User: The target is an SHSP domain-containing protein from Acidobacteriota.

Target sequence: MAFARWDPIRDLLAIQQRLAQFAPGPTGWVPPVDLHETAEQYILIAEVPGLQRDDLEIRLHDGHLVLSGVRREPPVACEQYHRIERGHGSFSRTFHLPLPVDADRIVADLRDGVLTISCPKSDSVSRRIQVK

Starting binder: HHHHHHGELRYETEPIQYKDVNARVVVLQFGDQKRLYILIRVGDFKFIIEYPNVERLEDVIFDRETGILYIDFRRNGRIVRVEIDLNRLAAQAQ

In silico complex, binder last:
Amino acid sequence: MAFARWDPIRDLLAIQQRLAQFAPGPTGWVPPVDLHETAEQYILIAEVPGLQRDDLEIRLHDGHLVLSGVRREPPVACEQYHRIERGHGSFSRTFHLPLPVDADRIVADLRDGVLTISCPKSDSVSRRIQVK
Amino acid sequence: HHHHHHGELRYETEPIQYKDVNARVVVLQFGDQKRLYILIRVGDFKFIIEYPNVERLEDVIFDRETGILYIDFRRNGRIVRVEIDLNRLAAQAQ
Repeated sequence: MAFARWDPIRDLLAIQQRLAQFAPGPTGWVPPVDLHETAEQYILIAEVPGLQRDDLEIRLHDGHLVLSGVRREPPVACEQYHRIERGHGSFSRTFHLPLPVDADRIVADLRDGVLTISCPKSDSVSRRIQVK
Repeated sequence: HHHHHHGELRYETEPIQYKDVNARVVVLQFGDQKRLYILIRVGDFKFIIEYPNVERLEDVIFDRETGILYIDFRRNGRIVRVEIDLNRLAAQAQ
């Protein structure tokens, strides 16, 4: 039941909260990301080990591509830690796309902890958003 | 005085389902500014298309025969029409 699971207002309110508050400091985790450009598209490749699709959000606004999500802390009860090297928590990465893209042709694929986002460029003379 | 930490819900469509795409159009108000969001889920992926500085939402129409979602809103004194072809989004869910 895809509709029963998805509550878009709850998701939007969570996004609003993150946008209204400063992100966790640099001690949190951010994924390594490459952004490639071809003649036809932008391709973002992110290493997000252990994340599922529902942990991720892809946002387009005002010529920017925003990848955000959460890397959950393992549910381990312990008295003390001896070494902590893995980061966790919420993250957000923002990338400027110099040329316009078609939002309804964006494609995302998550495989083996690697997220690939393809953003096809718009036709430079396209009027996908009409001005009246 | 502006409350920049959260927005107030001003408009929300009924869910728009077409094939395996679920969409909803939402307008939030942040102080004296409105933002329009197109919330899209294709499979387990969530996509959000955001338009800032929206003065007024004029119309939201989903044409079920063509699969095209039309959103008309006023921005910078002009009517802007956004067209989202849900068929294009649905094709990637295959």

Every structure here, and every gain, loss or lack of change, is computed rather than measured.

What does F45→W do in the binder?

Model: F45, on binder strand 5, lies against target R53, A108, D109 and L115. With tryptophan there, predicted affinity increases. W45 keeps those neighbours and also reaches target I58 and L110, so the larger ring probably fills this mostly hydrophobic pocket better. This mutant becomes the working design.

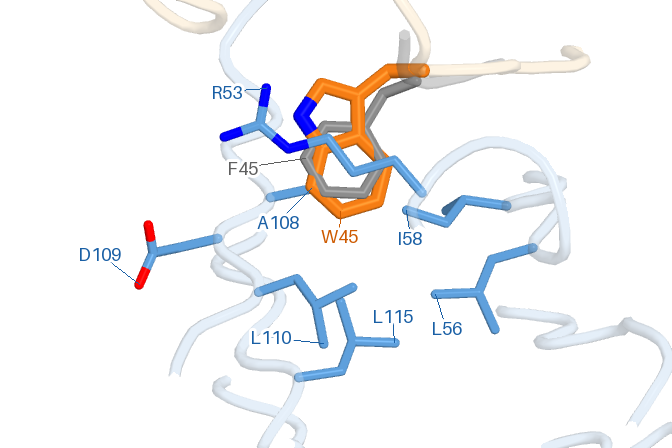
F45→W beside target R53, I58, L110 and L115, with the old side chain gray, the new one orange and target residues blue. Dashes in these pictures mark polar contacts in a single prediction; the text counts only contacts that most of the models share.

User: What about R24→L?

Model: Binder R24, on strand 3, touches target P8. The replacement is predicted to be harmful and is dropped. Leucine touches both P8 and I9 of the target, so the contacts do not explain the loss.

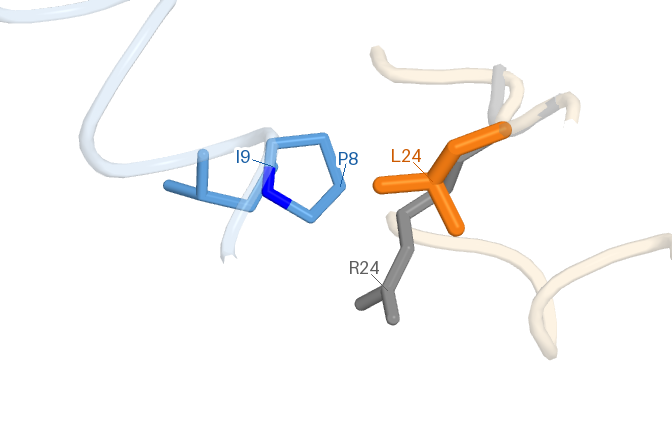
R24→L beside target P8 and I9.

User: How do I84→R and D85→K fare together?

Model: On binder strand 8, I84 grazes target A103 and D104, while the backbone of D85 hydrogen-bonds to D104. The modelled interaction gets weaker, and neither is kept. R84 forms a salt bridge with target D104 and K85 retains the backbone bond, but contacts disappear elsewhere, including binder F47 with target A108. The new charge pair may not repay the disturbed packing.

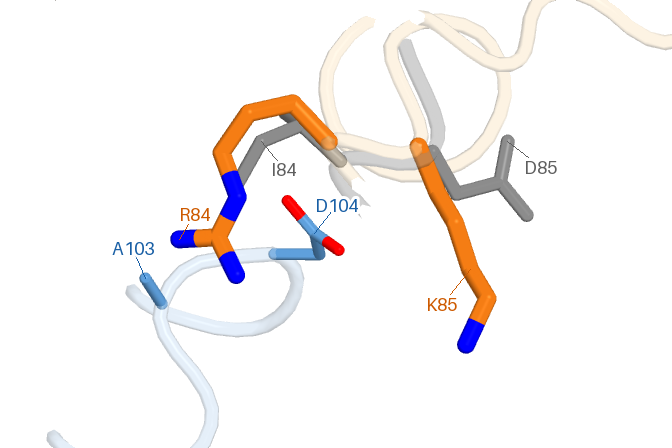
I84→R and D85→K near target A103 and D104.

User: And P52→S?

Model: P52 sits in a binder loop against target D62. Serine is predicted to be helpful and joins the working design. It hydrogen-bonds to target H61 and D62, while binder K46 gains a salt bridge with target E57. A small hydroxyl-bearing residue likely suits this polar patch better than proline, which cannot donate a hydrogen bond.

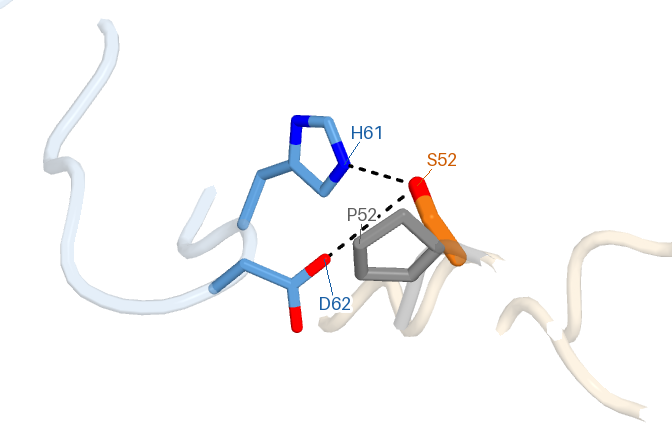
P52→S beside target H61 and D62.

User: What happens with R88→Y and Q92→N?

Model: Both lie in the binder's helix. R88 rests against target D104 and the similarly positive R105, and Q92 touches target V107. The pair is predicted to be advantageous and is carried forward. Y88 keeps the same neighbours and hydrogen-bonds to R105, while N92 bonds to the target backbone at I106 and A108. Reduced repulsion and the added bonds may both contribute, though their effects cannot be separated.

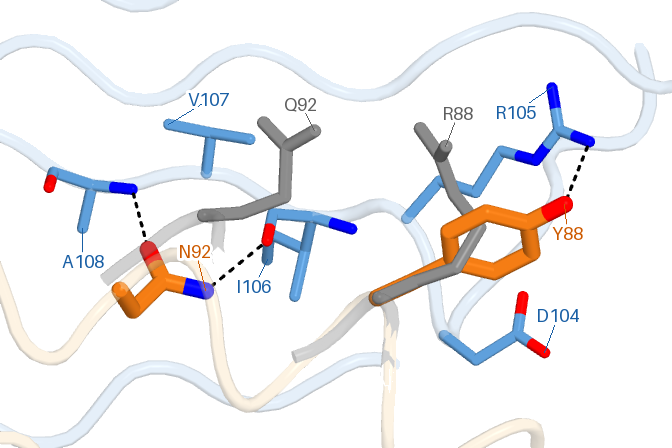
R88→Y and Q92→N along target D104 to A108.

User: Does L89→M change anything?

Model: L89, also in the binder's helix, contacts target D104. Predicted affinity stays about the same, so the working design keeps leucine. Methionine additionally reaches target I106, but the cost of ordering a flexible side chain may offset that contact.

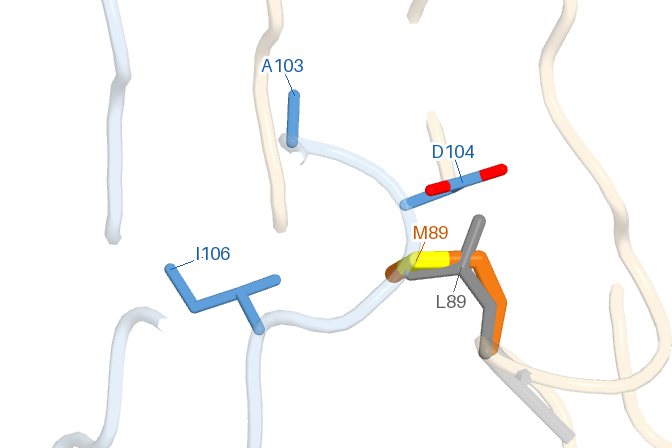
L89→M near target A103, D104 and I106.

User: What about V21→L, L39→N, N53→K and D85→N in one mutant?

Model: Binder V21 on strand 3 and N53 in a loop have no lasting target contact. L39 on strand 4 touches target W6, P8 and L12, and D85 has its backbone bond to target D104. The modelled interaction gets stronger, and all four enter the working design.

N85 keeps the bond, while L21, N39 and K53 make no consistent contact. Other binder contacts with target I9, L12 and I15 vanish, and binder D44 gains a backbone hydrogen bond with target D54. No single replacement can take the credit, but packing against the target's N-terminal segment appears dispensable here.

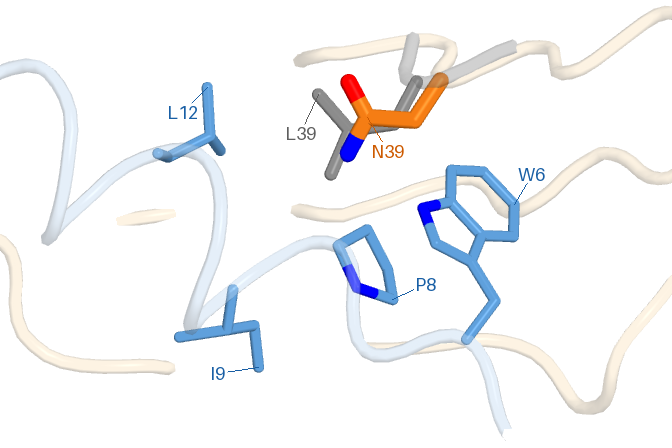
L39→N with target W6, P8, I9 and L12.

User: How about R24→P with R78→E?

Model: In the working design, neither R24 nor R78, on strand 8, holds onto the target. Predicted affinity decreases sharply, and the pair is discarded. No reliable bound arrangement emerges, so there are no new contacts to read. Proline may disrupt binder strand 3, although the charge reversal could also matter.

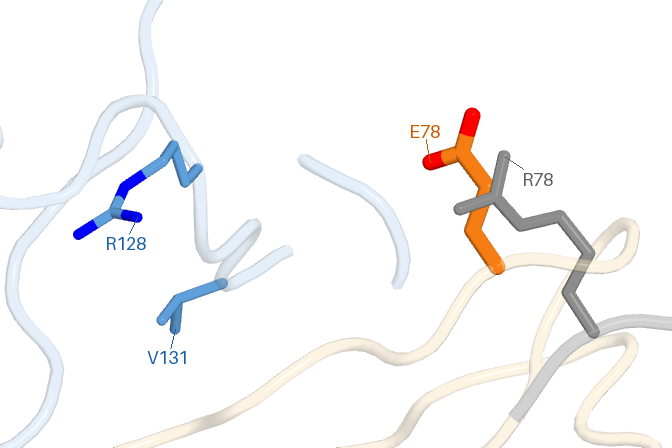
R78→E with target R128 and V131.

User: What comes of F30→H, W45→D, I79→L and N85→R?

Model: Binder F30, on strand 3, has no stable target contact, while W45 fills the pocket around target I58, L110 and L115. On strand 8, I79 brushes target K132 and N85 bonds through its backbone to target D104. The set is predicted to be severely damaging and is not kept. The mutant cannot be placed on the target with confidence. A short, charged aspartate in the hydrophobic pocket is a plausible cause, but it is not tested alone.

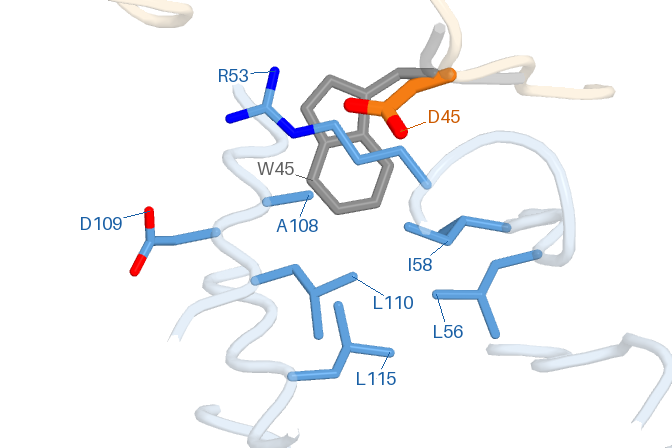
W45→D laid onto the earlier design's pose, among target R53, I58, L110 and L115.

User: And L9→V, A23→Y, D59→E and A93→S?

Model: Binder L9, A23 and D59, on strands 1, 3 and 6, lack persistent target contacts, and A93 in the helix only skims target R53. The modelled interaction gets much weaker, leaving the working design unchanged. Of the new residues only V9 engages the target, at I9. The binder shifts, losing its D44 backbone bond to target D54 and its F47 contact with target I106. That movement may explain the loss, but which replacement drives it is unclear.

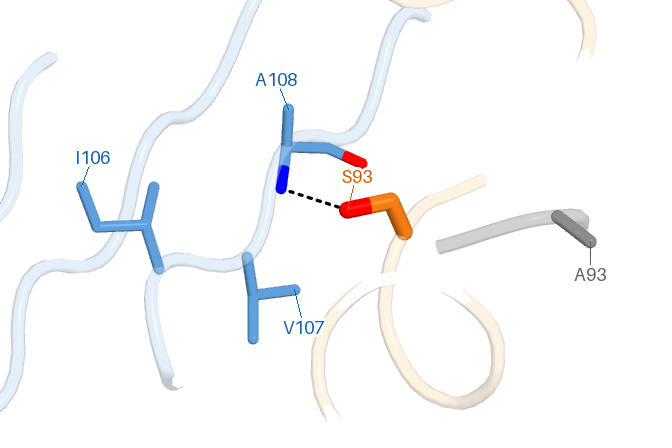
A93→S near target I106, V107 and A108, with the old binder laid onto the new pose.

User: What does W45→Y do alone?

Model: Binder W45 contacts target R53, I58, A108, D109, L110 and L115. Tyrosine is predicted to be very harmful, so tryptophan stays. Y45 hydrogen-bonds to target R53 and the backbone of L110, but loses I58, D109 and L115 as the binder moves. Polar bonds apparently cannot substitute for the broad indole ring, which also fits tryptophan's advantage over phenylalanine.

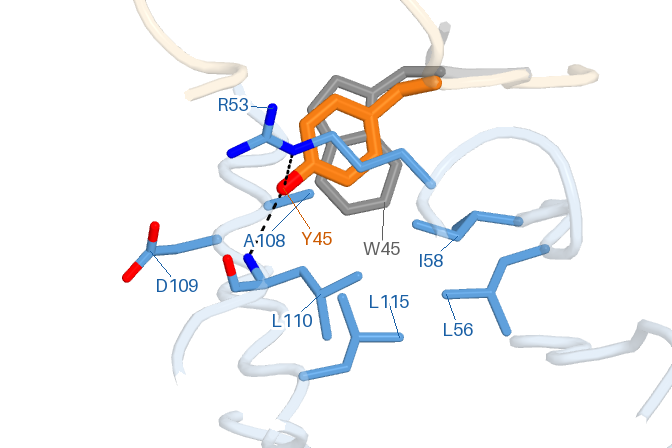
W45→Y among target R53, I58, A108, L110 and L115.

User: What about E50→R?

Model: E50, on binder strand 5, forms a salt bridge with target R59, pairs with the backbone of L60 and touches H61. Predicted affinity decreases, and glutamate is retained. Arginine keeps the backbone pairing and hydrogen-bonds to target H61, but it brings positive charge close to R59, and the binder shifts. Trading attraction for repulsion is the likely cost.

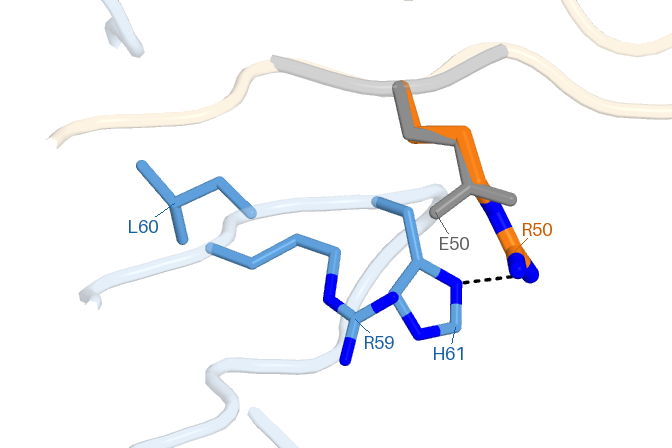
E50→R beside target R59, L60 and H61.

User: How do N39→Q and L89→S fare?

Model: Binder N39 has no regular target partner, and L89 leans on target D104. Together the replacements are predicted to be strongly damaging, and both are dropped. Q39 reaches target W6 and P8, bonding to the P8 backbone, and S89 makes a backbone bond with target D104. However, the binder moves, and its D44, K46 and F47 lose contacts with target D54, E57 and I106, respectively. The added bonds seem to come at the expense of the central interface.

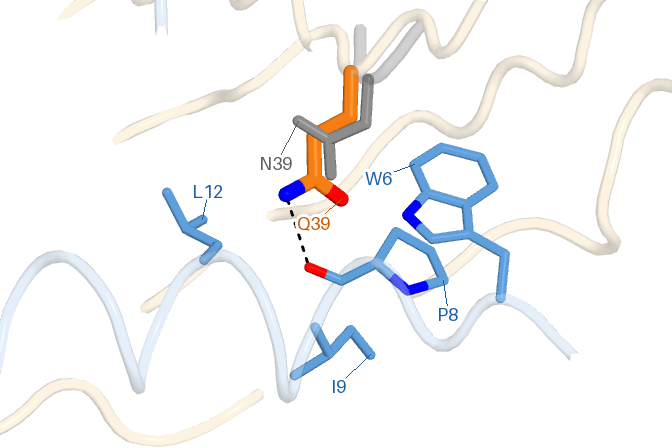
N39→Q with target W6, P8, I9 and L12.

User: And Y37→P?

Model: Y37, on binder strand 4, makes no sustained target contact in the working design. Predicted affinity decreases greatly, so tyrosine remains. The prediction settles on no dependable complex. Proline lacks the backbone NH used in strand pairing, so the damage is probably to the binder's own sheet.

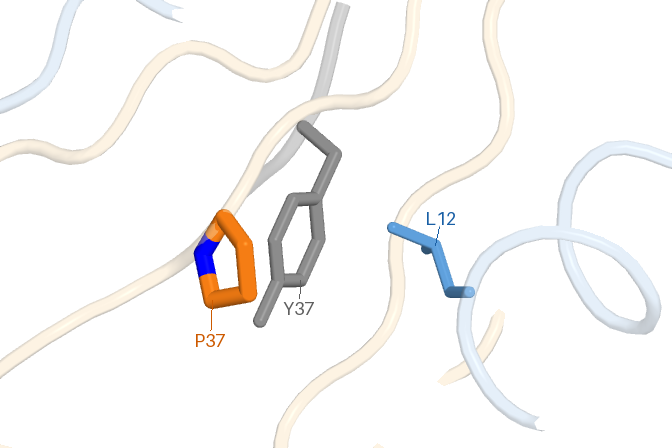
Y37→P laid onto the earlier design's pose, near target L12.

User: What happens with R41→E and K46→E?

Model: Binder R41, on strand 4, currently has no firm target contact. K46, on strand 5, lies against target D54 and E57, hydrogen-bonds to the D54 backbone and pairs with the backbone of I58. This mutant is predicted to be highly harmful and is set aside. Its position on the target is uncertain. The glutamates may be repelled by the target's acidic D54 and E57, though neither replacement is isolated.

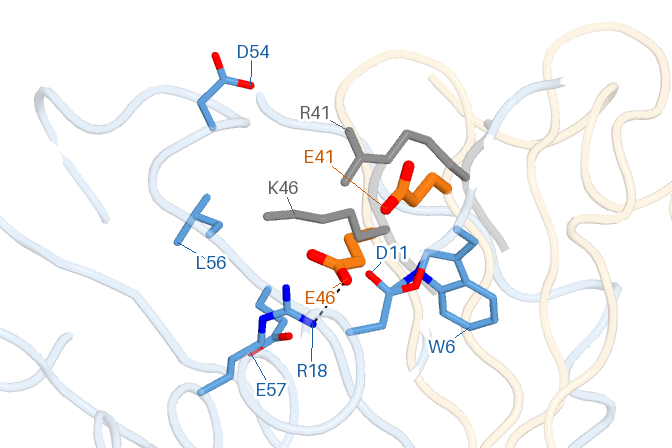
R41→E and K46→E with target W6, D11, R18, D54 and E57.

User: What about R78→K?

Model: Binder R78 does not steadily touch the target. Lysine is predicted to be tolerated, with essentially no change, and the working design keeps arginine. K78 likewise finds no partner, as one might expect of a charge-preserving swap outside the main interface.

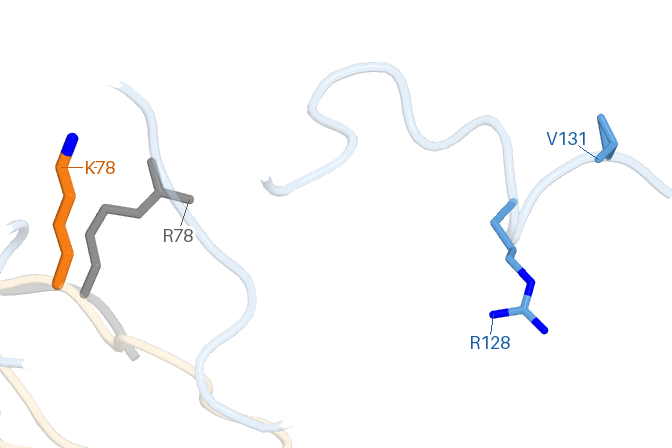
R78→K with target R128 and V131.

User: How about L9→M with A93→I?

Model: Binder L9 has no settled target contact, and A93 lightly brushes target R53. The modelled interaction gets weaker, so neither is adopted. M9 reaches target I9, and I93 lies against target I106 and A108. The binder shifts, however, and its N92 loses the hydrogen bonds to the backbone of I106 and A108. The extra bulk may displace polar contacts worth more than the new packing.

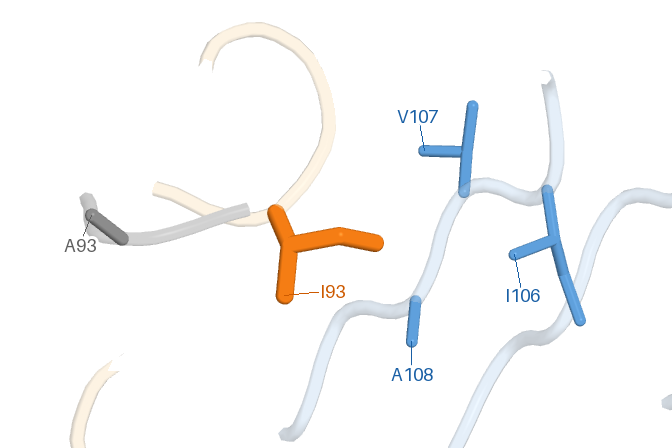
A93→I near target I106, V107 and A108, with the old binder laid onto the new pose.

User: Which design is best overall, and what does this target want from a binder?

Model: The best is the working design carrying V21→L, L39→N, F45→W, P52→S, N53→K, D85→N, R88→Y and Q92→N. Its modelled interaction is far stronger than the starting binder's, and its interface is predicted with confidence.

Final binder: HHHHHHGELRYETEPIQYKDLNARVVVLQFGDQKRLYINIRVGDWKFIIEYSKVERLEDVIFDRETGILYIDFRRNGRIVRVEINLNYLAANAQ

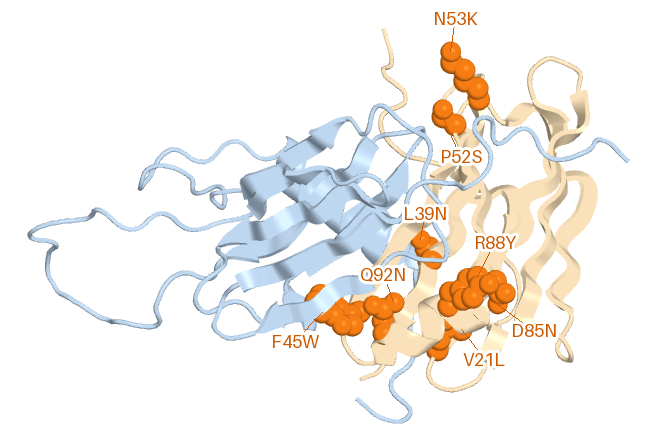
The whole final complex, with the target pale blue, the binder pale orange and side chains that differ from the start as orange spheres.

The predictions favor an interface built on backbone pairing, with binder D44, K46, I48 and E50 running along target D54, I58 and L60. Binder position 45 wants the broad ring of tryptophan in the pocket lined by target I58, A108, L110 and L115, with hydrophobic binder F47 and I49 packing nearby. Charges should complement the target, with glutamate at binder position 50 facing target R59 and, less certainly, lysine at 46 beside target D54 and E57.

Around that core, the predictions favor neutral hydrogen-bonding side chains: binder S52 at target D62, and the pair Y88 and N92 at target R105 and the backbone of I106 and A108. Binder R75 adds a salt bridge to target D62, while binder I84, N85 and L89 gather around target D104.

They disfavor smaller residues at binder position 45, like charges facing each other, and proline within the binder's strands, even away from the interface. Extra contacts with the target's N-terminal segment bring no predicted benefit in these mutants, and a new contact seems a poor trade when it moves the binder off its established ones.